# Designing a minibinder for human MAGUK p55 subfamily member 5

The target is human MAGUK p55 subfamily member 5.

Target sequence: GPLGSGETVKIVRIEKARDIPLGATVRNEMDSVIISRIVKGGAAEKSGLLHEGDEVLEINGIEIRGKDVNEVFDLLSDMHGTLTFVLIPS

Starting binder: MKSLTLKMNESGDFFVNSDDTPWDEIVEVVERFISNIKKNGKPIKGEESPSYLIIIINEDDEEEVYYRKGTSVEDVLKALEKMLSLVKEQKE

Predicted starting complex, target first:
Amino acid sequence: GPLGSGETVKIVRIEKARDIPLGATVRNEMDSVIISRIVKGGAAEKSGLLHEGDEVLEINGIEIRGKDVNEVFDLLSDMHGTLTFVLIPS
Amino acid sequence: MKSLTLKMNESGDFFVNSDDTPWDEIVEVVERFISNIKKNGKPIKGEESPSYLIIIINEDDEEEVYYRKGTSVEDVLKALEKMLSLVKEQKE
């Protein structure tokens, strides 16, 4: 069926140093959190692993769906080192 | 006029409450806040926040700047200048 059968889940790991911005912004679409912009010069751009339109399901084991993007930003602000993203690619 | 919120963490990541705000408008906002703080010193309202830096422009074009307790005006300016540099790079 259309639900779940055509979806691809991608797991990526991005190294984030404490003094380097991740450089990805997000937006809410209903309960989903979608990557909206990749900022030039940030860790996300350098990795090449995150793209506009990707849905973020989890970061470091924390469920992201259903969270407000301001809450997601605050979560990310406390994270450093290897960040593991679980994504649905756009 | 819709309100605009910019939020920044210590790493230099920033959040904009609207996905569709053009980079050049963000530059203008950040430049204005830098100028206002240099002219007036501290912002009048909202000096303390658990967040590192929050900038709000409300519907009446009133400006509010909130920053983490203990952050100096110099550190706020350094953060704004870092944000400005990043956003200007996006216009290329």

Every structure and effect on binding described here comes from computation, not experiment.

## S11D+P50K

Applied to the starting design, S11D+P50K is predicted to favor binding. In a binder loop, S11 hydrogen-bonds to target K16 and the R18 backbone. D11 instead forms a salt bridge with K16 and hydrogen-bonds to target H80 and the D19 backbone, despite D19's like charge. Position 50 makes no lasting contact, so the charge pair is the likelier cause, though it is not isolated. This mutant becomes the template, the best design so far.

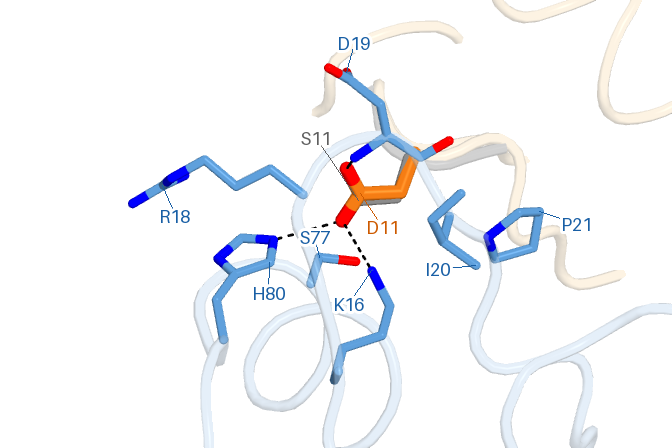
S11D near target K16, R18, D19 and H80, with the old side chain gray, the new one orange and target residues blue. Throughout, dashed lines are the polar contacts of just the one model drawn; a bond that most other predictions lack is treated as absent in the text.

## L86V

With L86V, modelled target engagement is comparable to the template's. L86, in the binder's second helix, rests against target P21, V39 and G41, while the shorter valine only grazes V39. That packing appears dispensable, but the template keeps leucine.

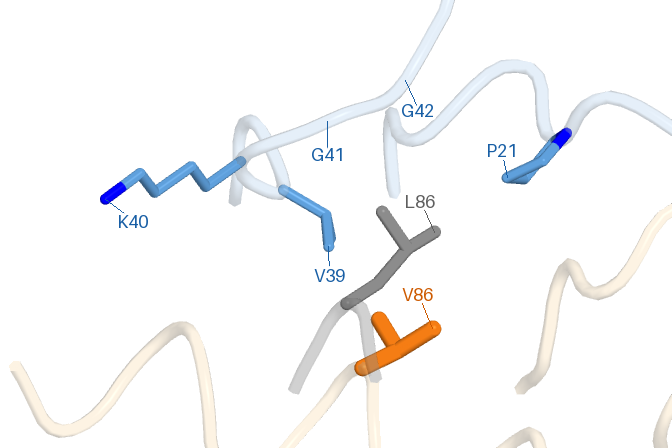
L86V beside target P21, V39 and G41.

## D13E+F14Y

As a result of D13E+F14Y, much predicted affinity is lost, and the mutant cannot be placed reliably. In the binder's second strand, D13 hydrogen-bonds to the backbone of target L22 and G23, and F14 packs against target V39. A longer acid may overshoot those backbone groups, or the added hydroxyl may fit poorly. Both mutations are dropped.

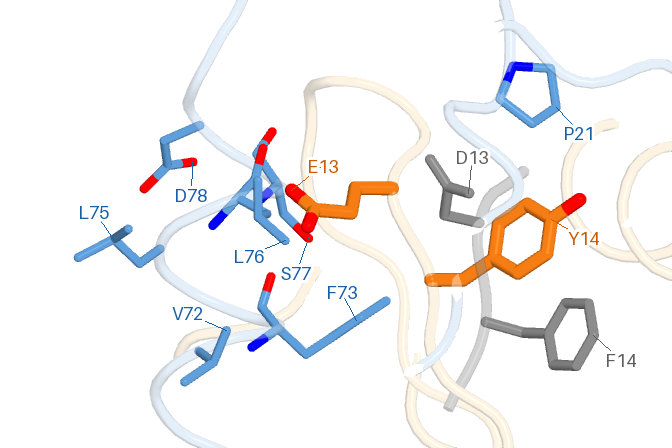
D13E+F14Y laid onto the template's pose, near target P21, F73 and L76.

## K82N

K82N is predicted to be binding-neutral. On the binder's second helix, asparagine keeps the lysine's hydrogen bond to the target D19 backbone but gives up its salt bridge to that residue. The charge pair seems to add little, and the template is unchanged.

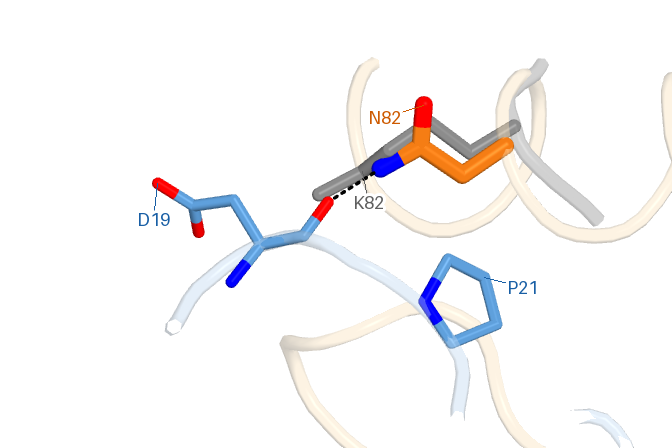
K82N beside target D19 and P21.

## F15M

F15M improves computed engagement relative to the template. Both side chains extend from the binder's second strand to target helix residues V69, N70 and F73, so the contacts alone do not explain the gain. Flexible methionine may fit this largely hydrophobic surface better than a rigid ring. M15 is carried forward.

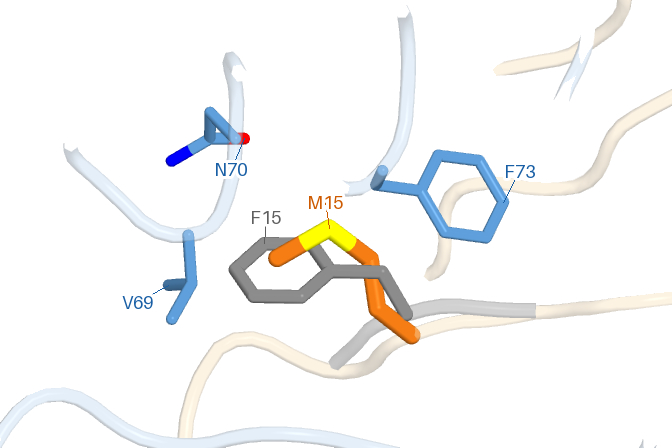
F15M against target V69, N70 and F73.

## K7L+N9T+E10A+E89K

With K7L+N9T+E10A+E89K, predicted affinity falls steeply and no dependable pose emerges. In the template's first strand, K7 and N9 both lie against target F73, with K7 also bonding to N70 and D74, and N9 to S77. Binder E10 and E89 are peripheral. Losing the strand's polar contacts could matter, as could placing a lysine near target K40, but the effects cannot be separated. None is kept.

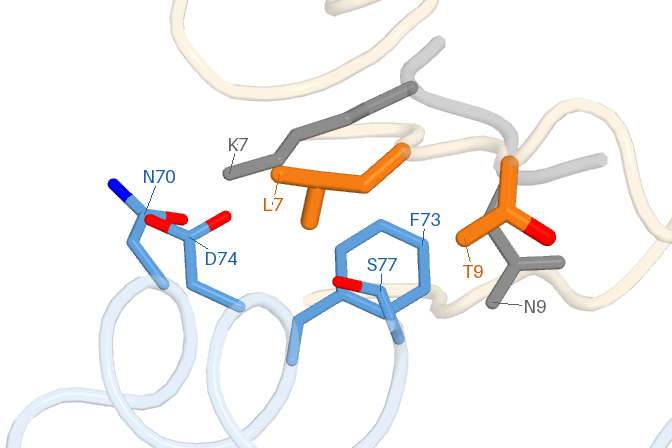
K7L and N9T near target N70, F73, D74 and S77.

## G12T+K82Y

Applied to the template, G12T+K82Y is predicted to strongly disfavor binding, leaving the pose uncertain. Binder G12 sits at the edge of target P21, and K82 pairs with target D19. Since K82N is tolerated, losing the charge is an unlikely explanation. Tyrosine's bulk or a branched side chain replacing glycine is more plausible. The template stands.

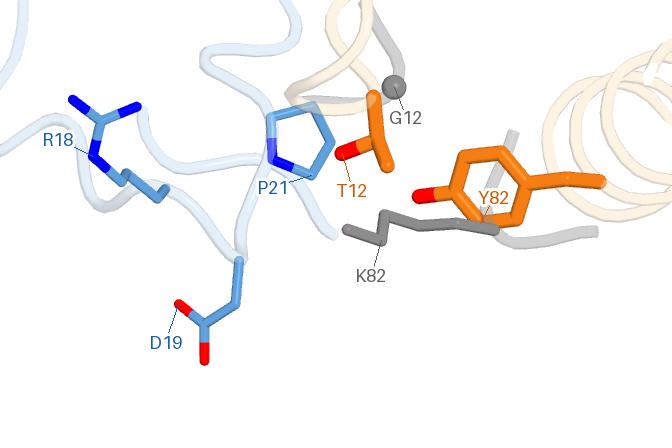
G12T+K82Y near target R18, D19 and P21.

## M8V+S51T

Modelled engagement improves with M8V+S51T. Binder position 8, in the first strand, only brushes target F73 before and after. In a binder loop, T51 hydrogen-bonds to target D74, which S51 hardly reaches. Binder K7 loses its salt bridge to D74, while binder D19 gains one to target R27. The gain may reflect this rearrangement, and both mutations enter the template.

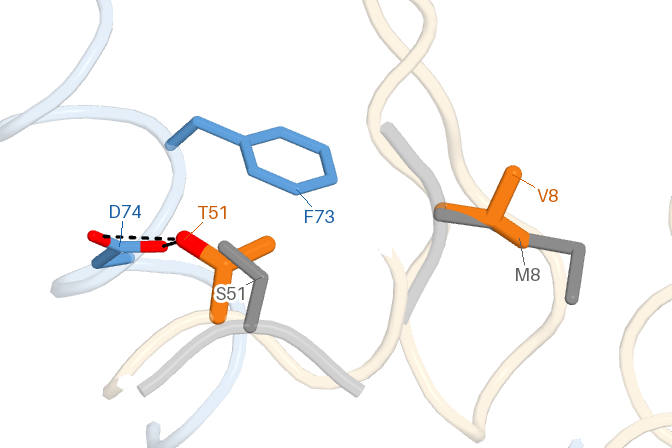
M8V+S51T near target F73 and D74.

## K7L+E89L

As a result of K7L+E89L, predicted affinity is neither gained nor lost. Binder L7 trades the lysine's hydrogen bond to target N70 for packing across V69, N70 and F73, while L89 stays marginal. Binder M15 reaches target T25 and V26, but D11 loses hydrogen bonds. These shifts may cancel, and the pair is not adopted.

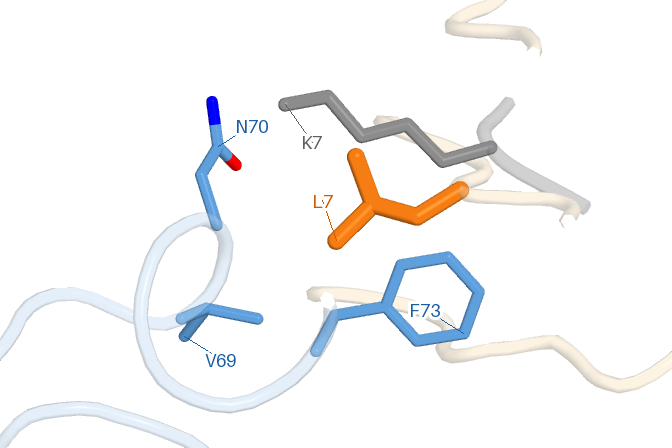
K7L against target V69, N70 and F73.

## E89L

E89L alone is predicted to be binding-neutral. Near the end of the binder's second helix, either side chain merely skims target K40 and G41. This suggests that K7L is also roughly neutral in the preceding pair. The template retains E89.

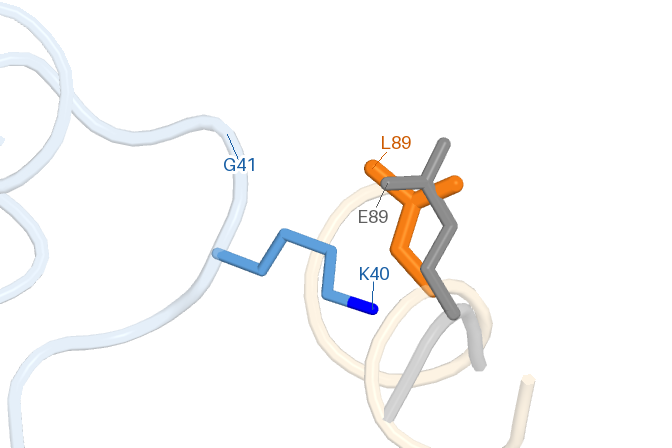
E89L near target K40 and G41.

## F14L

F14L sharply reduces computed engagement. The binder's phenylalanine packs against target V39, whereas leucine makes only glancing contact with target T25 and F73. Binder W23 picks up V39, but binder D19 loses its salt bridge to target R27. Hydrophobicity alone seems insufficient without the ring's size and shape, so F14 stays.

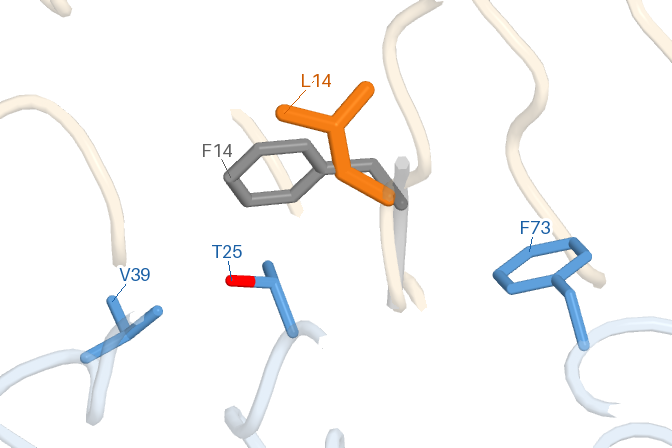
F14L among target T25, V39 and F73.

## G12Y+I26Y

G12Y+I26Y costs a large amount of predicted affinity. Binder Y12 packs against target D19, and binder K82 loses its hold on that residue. Y26, in the binder's first helix, lacks the isoleucine's faint contact with target R37. Alongside the G12T mutant, this hints that position 12 has little room, though neither mutant isolates it. Both are discarded.

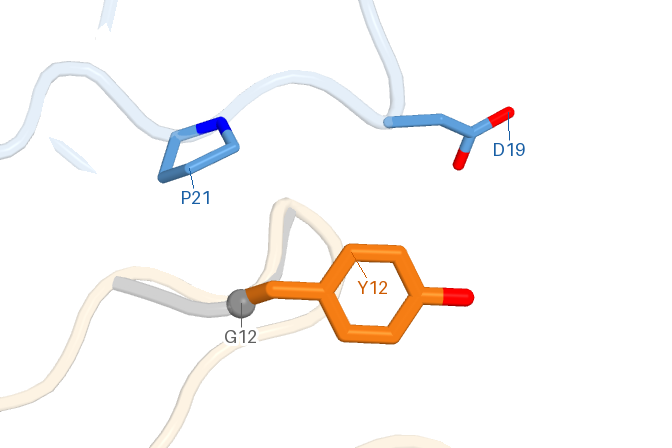
G12Y beside target D19 and P21.

## K7L+E10P+V16L+I54K

Applied to the template, K7L+E10P+V16L+I54K is predicted to favor binding. Binder L7 again spreads over target V69, N70 and F73, and K54, in the third strand, adds a hydrogen bond to N70 where isoleucine had no stable contact. Binder L16 lightly touches target V26 and V69 as well as R37, while P10 makes no lasting contact.

Binder D11 also escapes the like charge of target D19, and M15 extends to target T25 and V26. K54 may replace the hydrogen bond that K7 supplied, but no single mutation can take credit. All are carried forward.

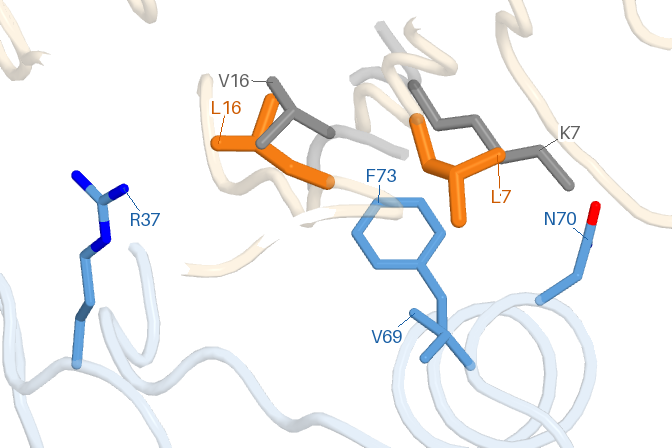
K7L and V16L near target R37, V69, N70 and F73.

## V8I+M15Q

Modelled engagement is far lower with V8I+M15Q. Binder position 8 remains marginal. Q15 still lies against target V26, V69 and F73 and adds a hydrogen bond to the V26 backbone, but binder N9 and T51 lose theirs to target S77 and N70. Burying an amide among hydrophobic residues probably costs more than the new bond repays, although V8I may contribute. The template is retained.

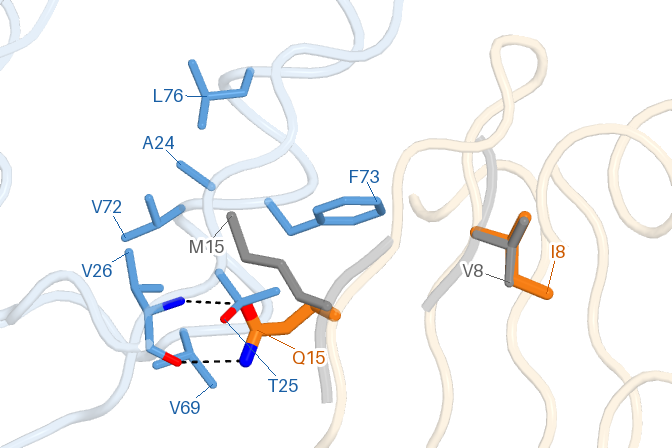
V8I+M15Q near target T25, V26, V69 and F73.

## M15F

As a result of the reversion M15F, predicted affinity drops greatly. The ring contacts target V26, V69 and F73 but misses T25. Binder L7 leaves target V69, and N9 loses its bond to target S77. Consistent with F15M, the rigid ring appears to seat the neighboring strand less well. Methionine remains.

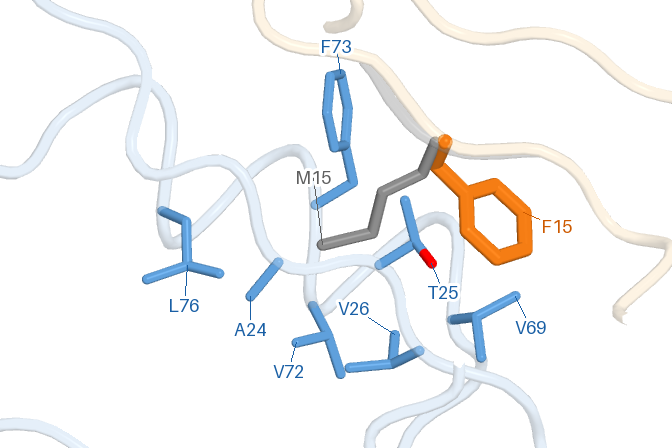
M15F among target T25, V26, V69 and F73.

## F14L on the updated template

F14L is again predicted to strongly disfavor binding. Leucine gives up the contact with target V39, and binder T51 and K54 both lose hydrogen bonds to target N70. The repeated result suggests that F14 helps position the wider interface, and it is kept.

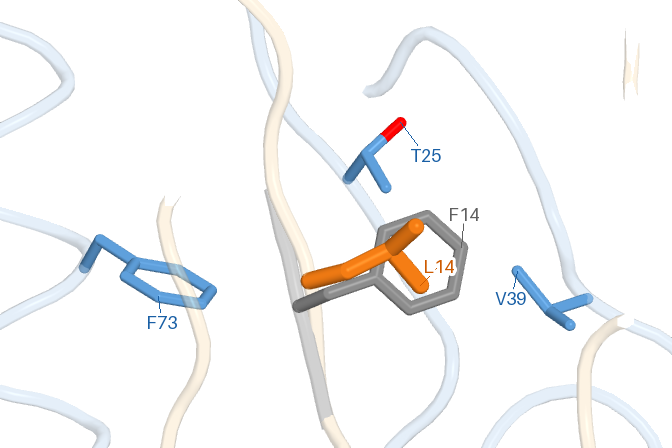
F14L with target T25, V39 and F73.

## L16K

L16K greatly reduces computed engagement. It replaces light, largely hydrophobic contacts from the binder's second strand with a positive charge close to target R37. Repulsion is the likely cause, and binder F14 also loses its packing on target V39. The template keeps L16.

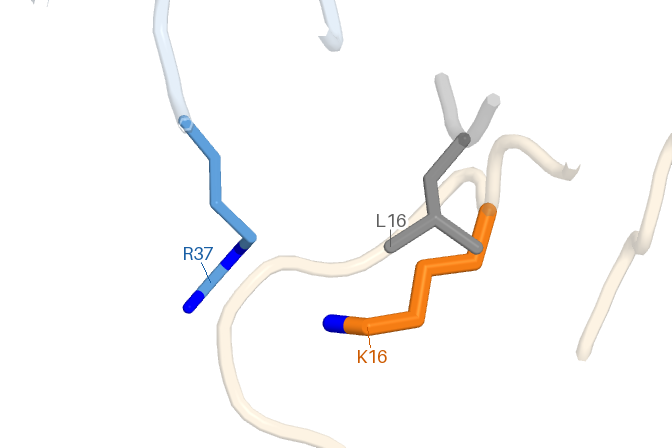
L16K beside target R37.

## D13R+Q90L

With D13R+Q90L, predicted affinity is largely lost and the model finds no trustworthy pose. Binder D13 normally bonds to the backbone of target L22 and G23, and Q90, ending the second helix, to that of target K40. Arginine is long and oppositely charged, and leucine's side chain cannot hydrogen-bond, so either could be responsible. Neither is kept.

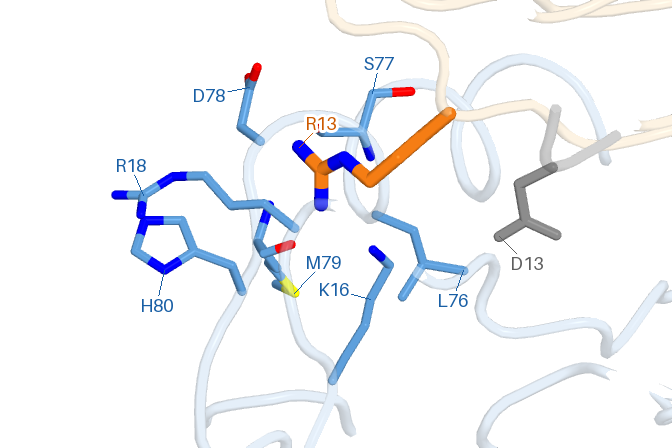
D13R laid onto the template's pose, near target K16, R18, L76 and S77.

## Final design

The best design carries K7L+M8V+E10P+S11D+F15M+V16L+P50K+S51T+I54K. It is predicted to bind far better than the start, with a confidently modelled interface.

Final binder: MKSLTLLVNPDGDFMLNSDDTPWDEIVEVVERFISNIKKNGKPIKGEESKTYLKIIINEDDEEEVYYRKGTSVEDVLKALEKMLSLVKEQKE

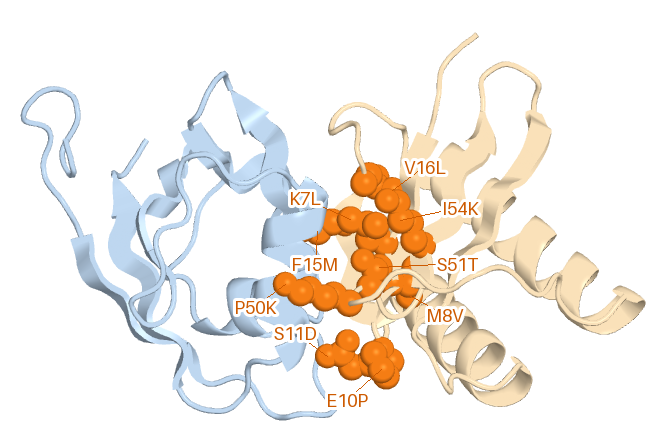
The final complex, with the target pale blue, the binder pale orange and side chains that differ from the start as orange spheres.

## What the target wants

The predictions favor an interface centered on the binder's second strand: phenylalanine at 14 against target V39, flexible methionine at 15 across target T25, V26, V69 and F73, and an uncharged hydrophobic residue at 16. They also favor keeping G12, and D13 against the target's L22–G23 backbone, though those positions change only in combinations.

Around this center, the favored design pairs binder D11 with target K16 and binder D19 with target R27. Along the target helix, binder L7 supplies packing, N9 bonds to S77, T51 to N70 and D74, and K54 to N70. Binder W23 rests on target R37, and Q90 holds the target K40 backbone. Binder positions 82, 86 and 89 tolerate asparagine, valine and leucine, respectively.

The clearest changes to avoid are leucine at 14, phenylalanine at 15 and a positive charge at 16 beside target R37. Less directly, the predictions argue against glutamine at 15 and larger side chains at 12 or 13.